# Nanobody design against pyridoxine/pyridoxamine 5'-phosphate oxidase (Devosia)

Target, pyridoxine/pyridoxamine 5'-phosphate oxidase from Devosia (possibly one domain of it): MGTRNFKKPVFLSLKQSGVASYRVDNAADALDYLKRFWSSPRTIEYRRAYAICLSALDNLGSAESARAYLIAAAERAGVLYRLHDRLGPRRSRTDARA

Starting nanobody (VHH), numbered sequentially along the chain: QVQLVESGGGVVQTGDSLMLSCTVSGHTFSTRSAGWFRQTPRKQREFVAAIGSSGSPTIYGNSVKGRFTVSRDNAKNMVYLRMNSLKPEDTAVYFCAVIGRSGEIKFGPSDYDYWGQGTQVTVSS

Structure prediction before any mutation:
Amino acid sequence: MGTRNFKKPVFLSLKQSGVASYRVDNAADALDYLKRFWSSPRTIEYRRAYAICLSALDNLGSAESARAYLIAAAERAGVLYRLHDRLGPRRSRTDARA
Amino acid sequence: QVQLVESGGGVVQTGDSLMLSCTVSGHTFSTRSAGWFRQTPRKQREFVAAIGSSGSPTIYGNSVKGRFTVSRDNAKNMVYLRMNSLKPEDTAVYFCAVIGRSGEIKFGPSDYDYWGQGTQVTVSS
């Protein structure tokens, strides 16, 4: 049946642009980002995220597990971007990690 | 020949939502990436959002992510931009654009081959 969407999207930095974010709604988006836009070292966390996202595409693993592994790899690489619910500057910002 | 026409702009209040539409005429829209840009006087066009030919991926300028959603309907040759939680800083002319030869997502105005004439969005405080 293809890939379910994540319950919440993940926004990942696009280092090439400096001003844009890739919205990841599912494991297919995640794999696309990992293949085409990942410019950091391909660490163990990267390889695990890649494998788990493949499993989710093949209906062998859950979409939420793929999301969690993607987030772990993205945090390690400094490309994870959090949505502000309003406003306020301060959390992990893309400019702190890119 | 590809022509793009934006609609849906107008004057709204801070916090409002608005949906822009773009009609794309031409045979090959379903194989092309599309995007939205905006421009204020005295500034260069700013990337707002882009969408792959199949409806994914979607990519957003950092000032609008989480508030704006780009979508497309290939059967109707339409691209949409839903804008929620609008702010005065979102006031601009909004342009729809399409890449002429590729389904690849691009971020620069020079990467887009076909442009609409723009639609004004004004957000009052």
């Amino acid at each position: 049946m293809g890939t379910r969407n994540f319950k919440k999207p993940v926004f990942l930095s696009l280092k090439q642009s400096g001003v844009a974010s890739y919205r990841v709604d599912n494991a297919a988006d995640a794999l696309d980002y990992l293949k085409r836009f990942w410019s950091s070292p391909r660490t163990i966390e990267y390889r695990r995220a890649y494998a788990i996202c493949l499993s989710a595409l093949d209906n062998l693993g859950s979409a939420e597990s793929a999301r969690a592994y993607l987030i772990a790899a993205a945090e390690r690489a400094g490309v994870l971007y959090r949505l502000h619910d309003r406003l306020g500057p301060r959390r992990s910002r893309t400019d702190a990690r890119a | 020949q590809v022509q793009l026409v934006e609609s849906g702009g107008g004057v709204v209040q801070t916090g409002d939502s608005l949906m822009l539409s773009c009609t794309v005429s031409g045979h090959t829209f379903s194989t092309r990436s599309a995007g939205w840009f905006r421009q204020t006087p005295r500034k260069q066009r700013e990337f707002v959002a882009a969408i792959g030919s199949s409806g994914s991926p979607t990519i957003y300028g950092n000032s609008v992510k989480g508030r704006f959603t780009v979508s497309r309907d290939n059967a109707k040759n339409m691209v949409y931009l839903r804008m929620n939680s609008l702010k005065p800083e979102d006031t601009a002319v909004y342009f729809c654009a399409v890449i002429g030869r590729s389904g690849e997502i691009k971020f620069g105005p020079s990467d887009y081959d076909y442009w609409g004439q723009g639609t004004q969005v004004t957000v009052s405080s």

Every structure and outcome below was computed by a structure prediction model, and none has been checked by experiment.

1. Trial 1 made one change to the starting design, the first incumbent: I to S at position 59. It was predicted to be strongly deleterious, so the incumbent stayed. Position 59 is in CDR2, where the binder's I59 had packed against L14 and Y22 of the target. With S59 the model no longer placed the binder with confidence. A likely reason is that serine is too small and too polar to replace isoleucine's greasy contact with these two residues.

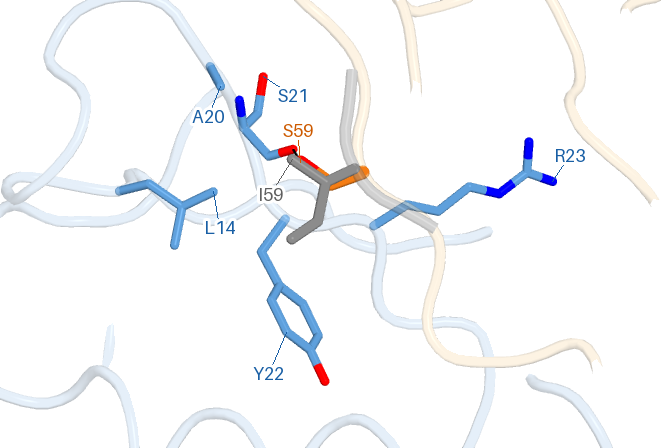
Close-up of I59S, with the old side chain in gray, the new one in orange and target residues, including L14 and Y22, in blue. These views use one predicted model apiece and draw its polar contacts as dashes; the discussion ignores those that don't recur across predictions.

2. Trial 2 changed the same residue, I to H at position 59. By the score it was far inferior, and the incumbent was kept. Histidine is larger than serine, but the model again lost its confident placement of the binder. The contacts at stake were the same, L14 and Y22 on the target. Histidine brings bulk but also polarity, which probably suits this nonpolar contact poorly.

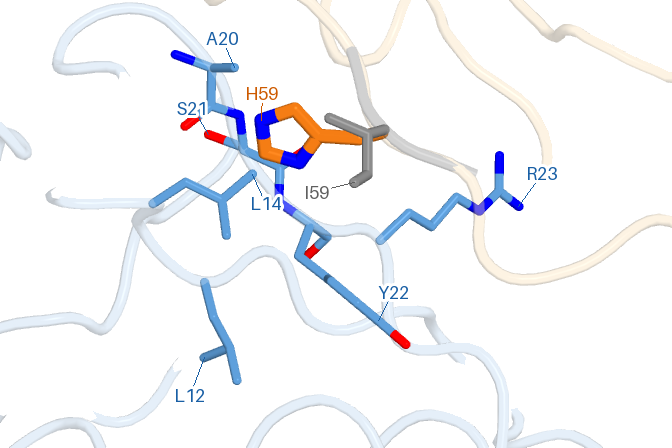
Close-up of I59H, laid onto the earlier design's pose, with target residues including L14 and Y22.

3. Trial 3 moved along CDR2 with S to D at position 56. The change was predicted to destabilize the complex severely and was not carried forward. In the incumbent, S56 only grazed D29, a residue on a target helix. D56 would bring a negative charge close to one the target already has, and repulsion is a plausible cause of the lost confidence in the pose.

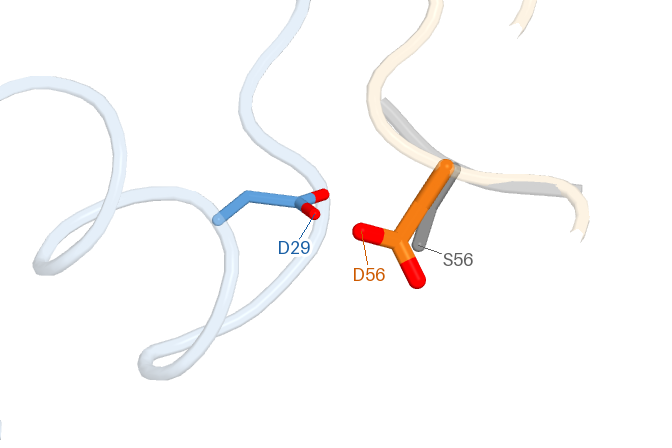
Close-up of S56D, laid onto the earlier design's pose, with target residue D29.

4. Trial 4 paired S to N at position 56 with T to S at position 58, also in CDR2. The pair was predicted to be deleterious, though less drastically than the changes before it, and the incumbent stood. Little moved in the model: N56 still made only slight contact with D29, and residue 58 kept its backbone-to-backbone hydrogen bond with R23 of the target. The listed contacts therefore do not explain the drop, and the trial cannot say which change caused it.

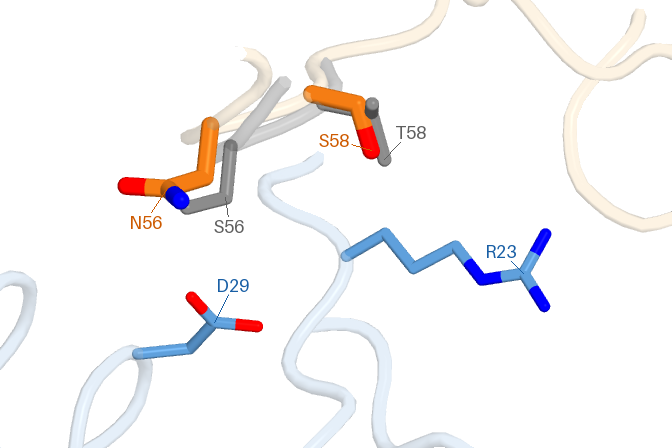
Close-up of S56N and T58S, with target residues R23 and D29.

5. Trial 5 combined S to A at position 56 with F to L at position 107, in CDR3. Together they were predicted to be beneficial, and the double variant became the new incumbent. A56 touched D29 as lightly as S56 had. F107 had packed on L14, S17 and A20 of the target, whereas L107 kept only A20. Since contacts were lost rather than gained, they do not account for the improvement, and the two changes were not separated.

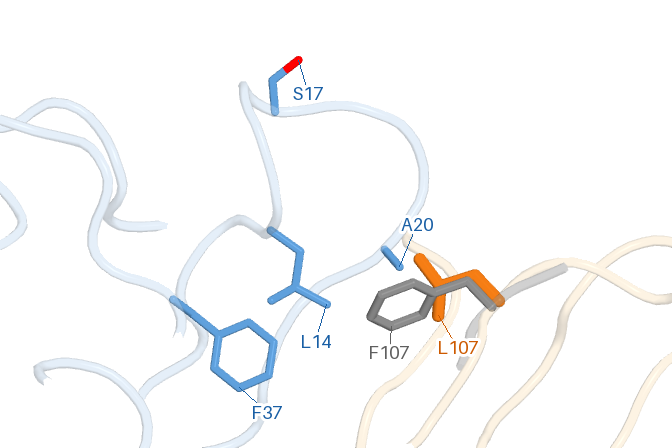
Close-up of F107L, with target residues L14, S17, A20 and F37.

6. Trial 6 returned to position 59 with I to F. Predicted affinity was much lower, and the incumbent remained. Phenylalanine is nonpolar, as isoleucine is, yet the model could not settle on a reliable pose. Greasiness alone was evidently not enough beside L14 and Y22. The larger, flat aromatic ring may simply fit less well there than isoleucine.

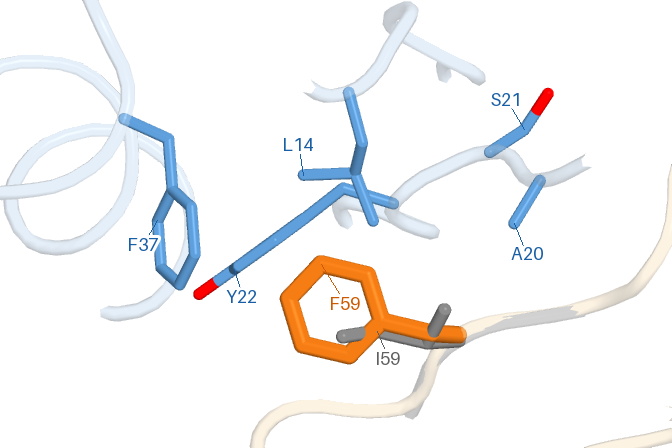
Close-up of I59F, laid onto the earlier design's pose, with target residues including L14 and Y22.

7. Trial 7 tested P to K at position 57 in CDR2. This was predicted to be highly damaging and was dropped. P57 had packed against Y22, an aromatic residue on a target strand. Lysine is long, flexible and charged, and the binder was no longer placed confidently. The likely problem is the loss of a compact, nonpolar side chain against Y22, which the acidic D29 and D32 nearby did not make up for.

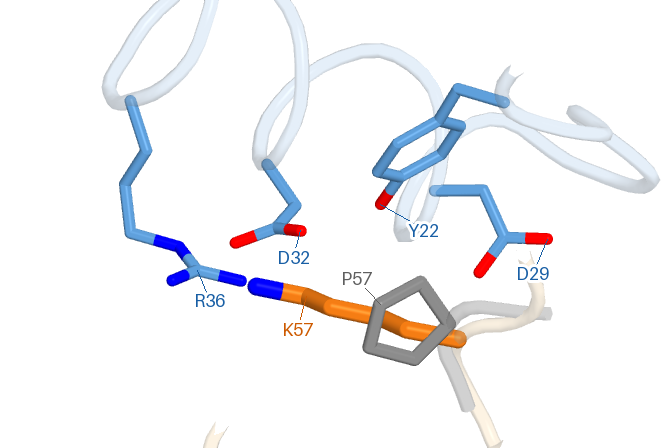
Close-up of P57K, laid onto the earlier design's pose, with target residues Y22, D29, D32 and R36.

8. Trial 8 made three changes: P to N at position 57, E to T at position 104 and K to I at position 106. The set was far inferior by the score, and the incumbent held. E104 and K106 lie in CDR3 and had no steady contact with the target, while P57 packed on Y22. Losing that nonpolar contact to a polar asparagine may have contributed, but the trial does not isolate any of the three.

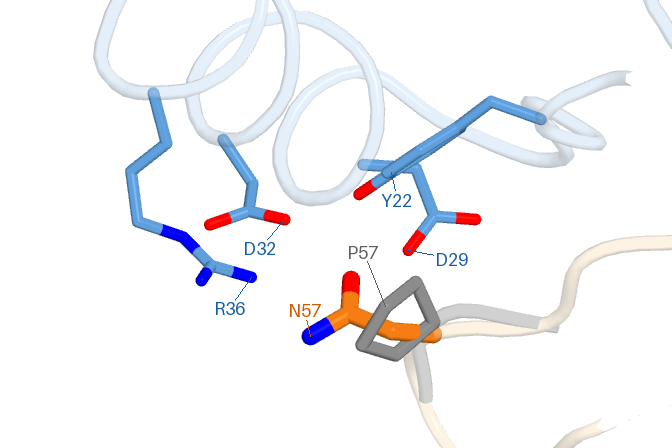
Close-up of P57N, laid onto the earlier design's pose, with target residues Y22, D29, D32 and R36.

9. Trial 9 joined A to V at position 56 with L to I at position 107. The combination was predicted to be strongly destabilizing, and neither change was kept. Both are conservative swaps between nonpolar side chains, yet the confident pose disappeared. Before the changes, A56 sat lightly against D29 and L107 packed on A20. Those contacts give no clear reason for so large a loss, nor do they show which change was responsible.

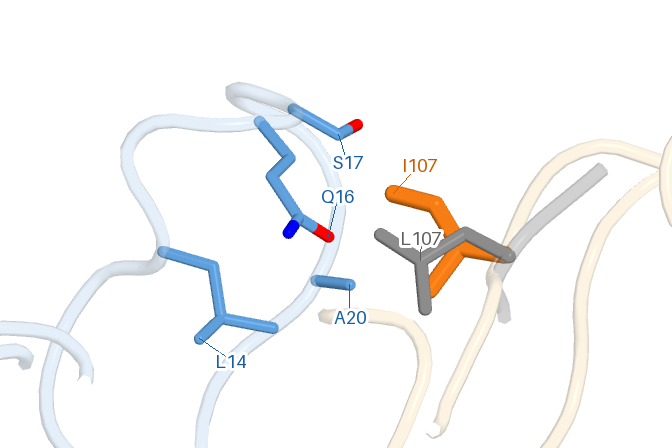
Close-up of L107I, with target residues L14, Q16, S17 and A20.

10. Trial 10 put aromatic residues at two positions, P to F at 57 and L to Y at 107. It was predicted to be very damaging, leaving the incumbent in place. P57 had rested on Y22 and L107 on A20, and the model held neither contact with confidence afterwards. Larger side chains may have crowded one or both sites, though the pair cannot be untangled.

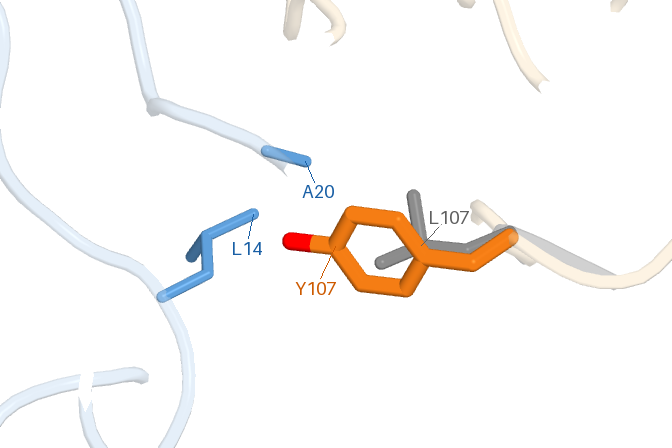
Close-up of L107Y, laid onto the earlier design's pose, with target residues L14 and A20.

11. Trial 11 carried three changes: P to I at position 57, T to I at position 58 and L to F at position 107. The complex was predicted to be far less stable, and the incumbent survived. F107 restored the residue of the starting design, so the other two changes, alone or together, may carry much of the blame. I58 would also set a greasy side chain near D25, a poor match for a charged residue.

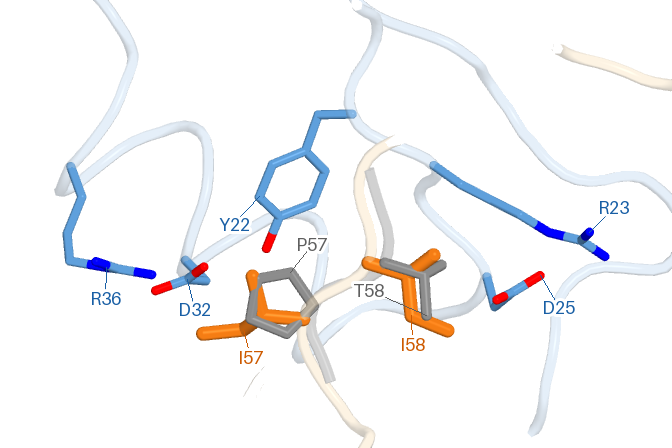
Close-up of P57I and T58I, laid onto the earlier design's pose, with target residues Y22, R23, D25, D32 and R36.

12. Trial 12 made a single change, A to R at position 56. It was predicted to be advantageous and became the new incumbent. A56 had made only slight contact with D29, whereas R56 formed a salt bridge with it. The opposite charges offer a straightforward explanation, and they fit with the poor showing of D56 at the same place.

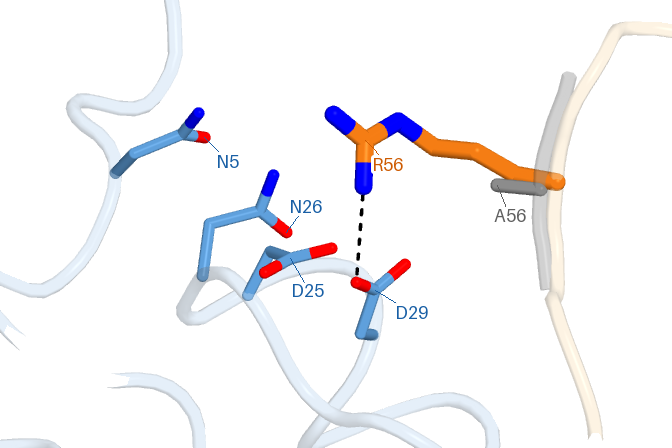
Close-up of A56R, with target residues N5, D25, N26 and D29.

13. Trial 13 altered two nonpolar contacts, with I to M at position 59 and L to N at position 107. The pair was predicted to be strongly deleterious and was discarded. In this incumbent I59 still packed on L14 and Y22, while L107 packed on S17. The model gave no trustworthy pose for the variant. Asparagine's polarity is a reasonable suspect, but methionine changed at the same time and may matter as much.

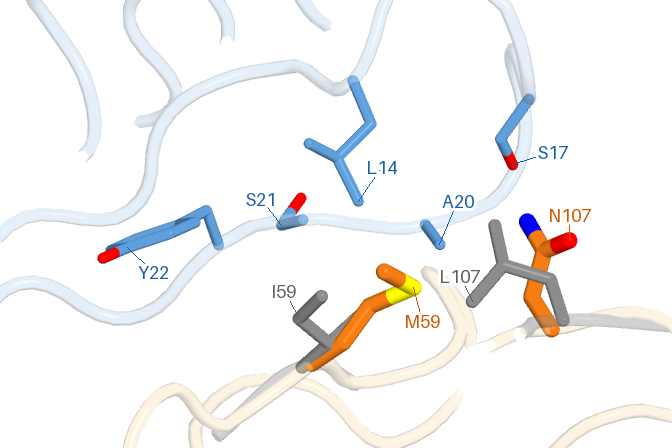
Close-up of I59M and L107N, laid onto the earlier design's pose, with target residues L14, S17, A20, S21 and Y22.

14. Trial 14 kept a positive charge at position 56, R to K, and again made L to N at position 107. Predicted affinity was lower, though not drastically, and the incumbent stayed. K56 formed salt bridges with both D25 and D29, and N107 gained a hydrogen bond to S17. These apparent gains did not rescue the score. Loss of the nonpolar side chain at 107 could be the cost, but the trial does not separate the two changes.

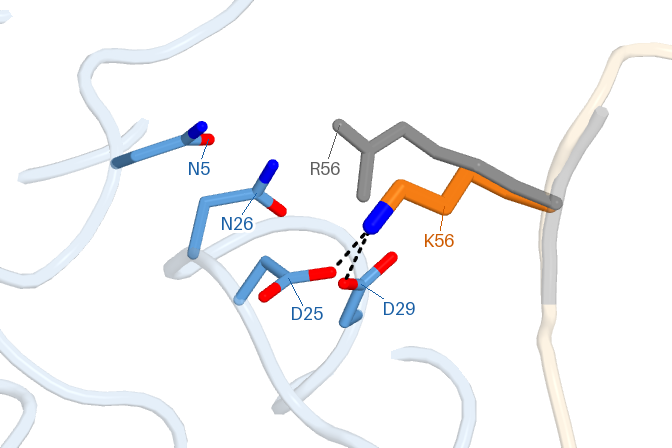
Close-up of R56K, with target residues N5, D25, N26 and D29.

15. Trial 15 made three changes: T to K at position 58, S to K at position 110 and D to G at position 113. The set was predicted to stabilize the complex and became the new incumbent. K58 kept the backbone hydrogen bond with R23 and added a salt bridge with D25. R56 also came to pack on A28 and D32. Positions 110 and 113, in CDR3, had no steady target contact before or after. The new charge pairing at 58 is the likeliest source of the gain, but the other two changes cannot be ruled out.

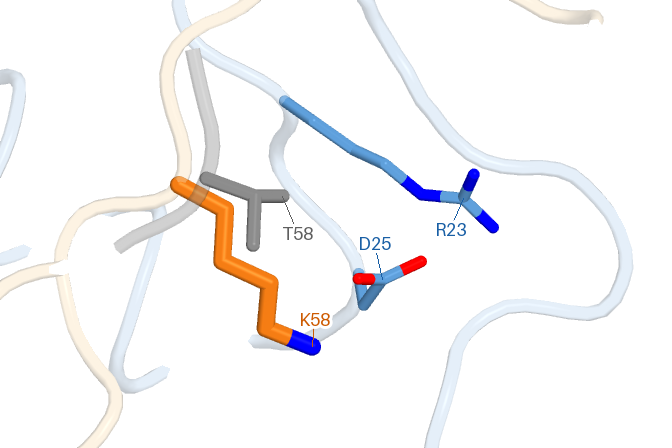
Close-up of T58K, with target residues R23 and D25.

16. Trial 16 replaced that lysine, K to P at position 58. It was far inferior by the score, and the incumbent was retained. P58 had neither the backbone bond with R23 nor the salt bridge with D25, and the model placed the binder differently on the target. Proline carries no charge to pair with D25 and restricts the backbone, so it is a plausible cause of the shift.

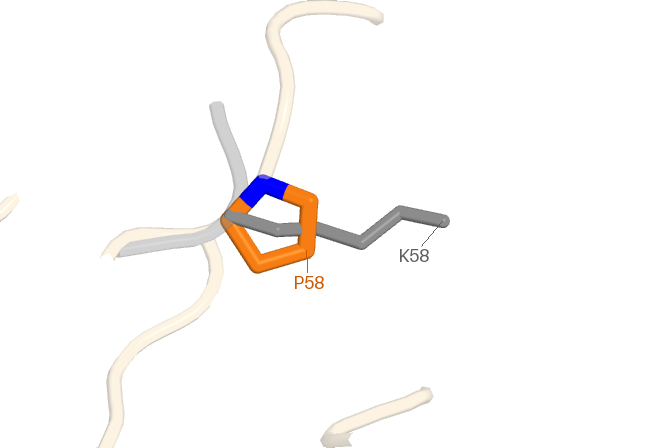
Close-up of K58P, with the old binder laid onto the new pose and no target residue close enough to be drawn.

17. Trial 17 changed I to T at position 99 in CDR3. It was predicted to be neutral, and the incumbent was kept. Neither side chain had a steady contact with the target, which fits the lack of effect.

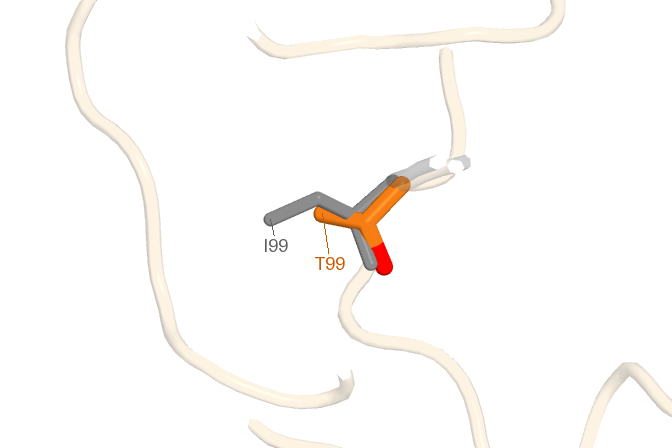
Close-up of I99T, with no target residue close enough to be drawn.

18. Trial 18 changed S to R at position 102, also in CDR3. The change was predicted to be tolerated, with no real gain, so the incumbent stayed. R102 found no steady partner on the target. The packing of the binder's N62 on Y81 was lost, apparently at little cost.

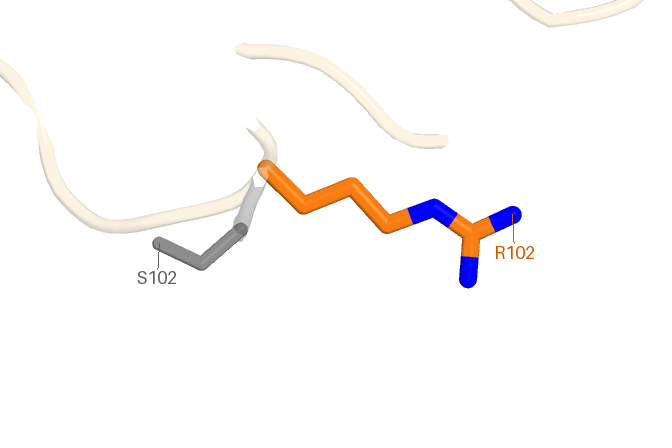
Close-up of S102R, with no target residue close enough to be drawn.

The best design overall was the one from trial 15, predicted to be far superior to the start. It differs by S56R, T58K, F107L, S110K and D113G.

Final design: QVQLVESGGGVVQTGDSLMLSCTVSGHTFSTRSAGWFRQTPRKQREFVAAIGSSGRPKIYGNSVKGRFTVSRDNAKNMVYLRMNSLKPEDTAVYFCAVIGRSGEIKLGPKDYGYWGQGTQVTVSS

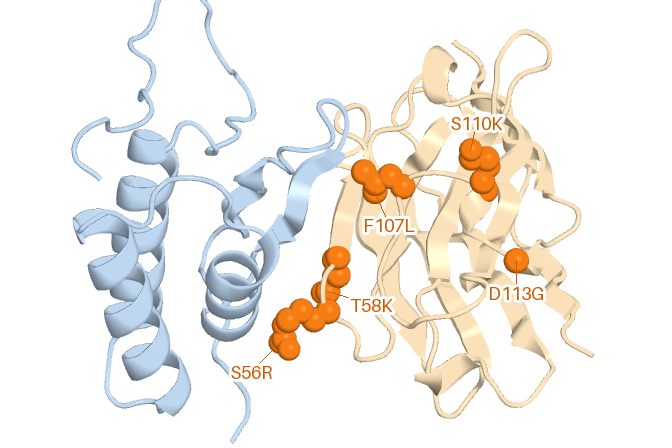
The whole final complex, with the target in pale blue, the binder in pale orange and the side chains that differ from the start as orange spheres.

## What this target wants from a binder

The predictions favor a CDR2 that pairs a nonpolar center with positive charge on either side. At position 59, isoleucine against L14 should be kept: serine, histidine and phenylalanine each failed alone, and methionine failed alongside another change. Proline at 57, against Y22, also looks worth keeping. Lysine failed there alone, while asparagine, phenylalanine and isoleucine failed only in combinations.

The positive charges answer the target's acidic residues. Arginine at 56 has the clearest support, through D29, and aspartate there should be avoided. Lysine at 56 remains unsettled, because it was tried only with a second change. Lysine at 58 is favored for its reach to D25, though it arrived with two other changes, and proline at 58 should be avoided.

At 107, leucine is the modest favorite, with A20 as its contact. Isoleucine, tyrosine, phenylalanine and asparagine all fared worse in its place, but always in company. Elsewhere in CDR3, positions 99 and 102 seem free to vary, at least for the changes tried.

The framework residues F47, Y60, N62 and K65 also touch the target in the final model, Y60 and N62 through hydrogen bonds around S21, V19 and G18. They were never changed, so keeping them is the cautious choice rather than a tested one.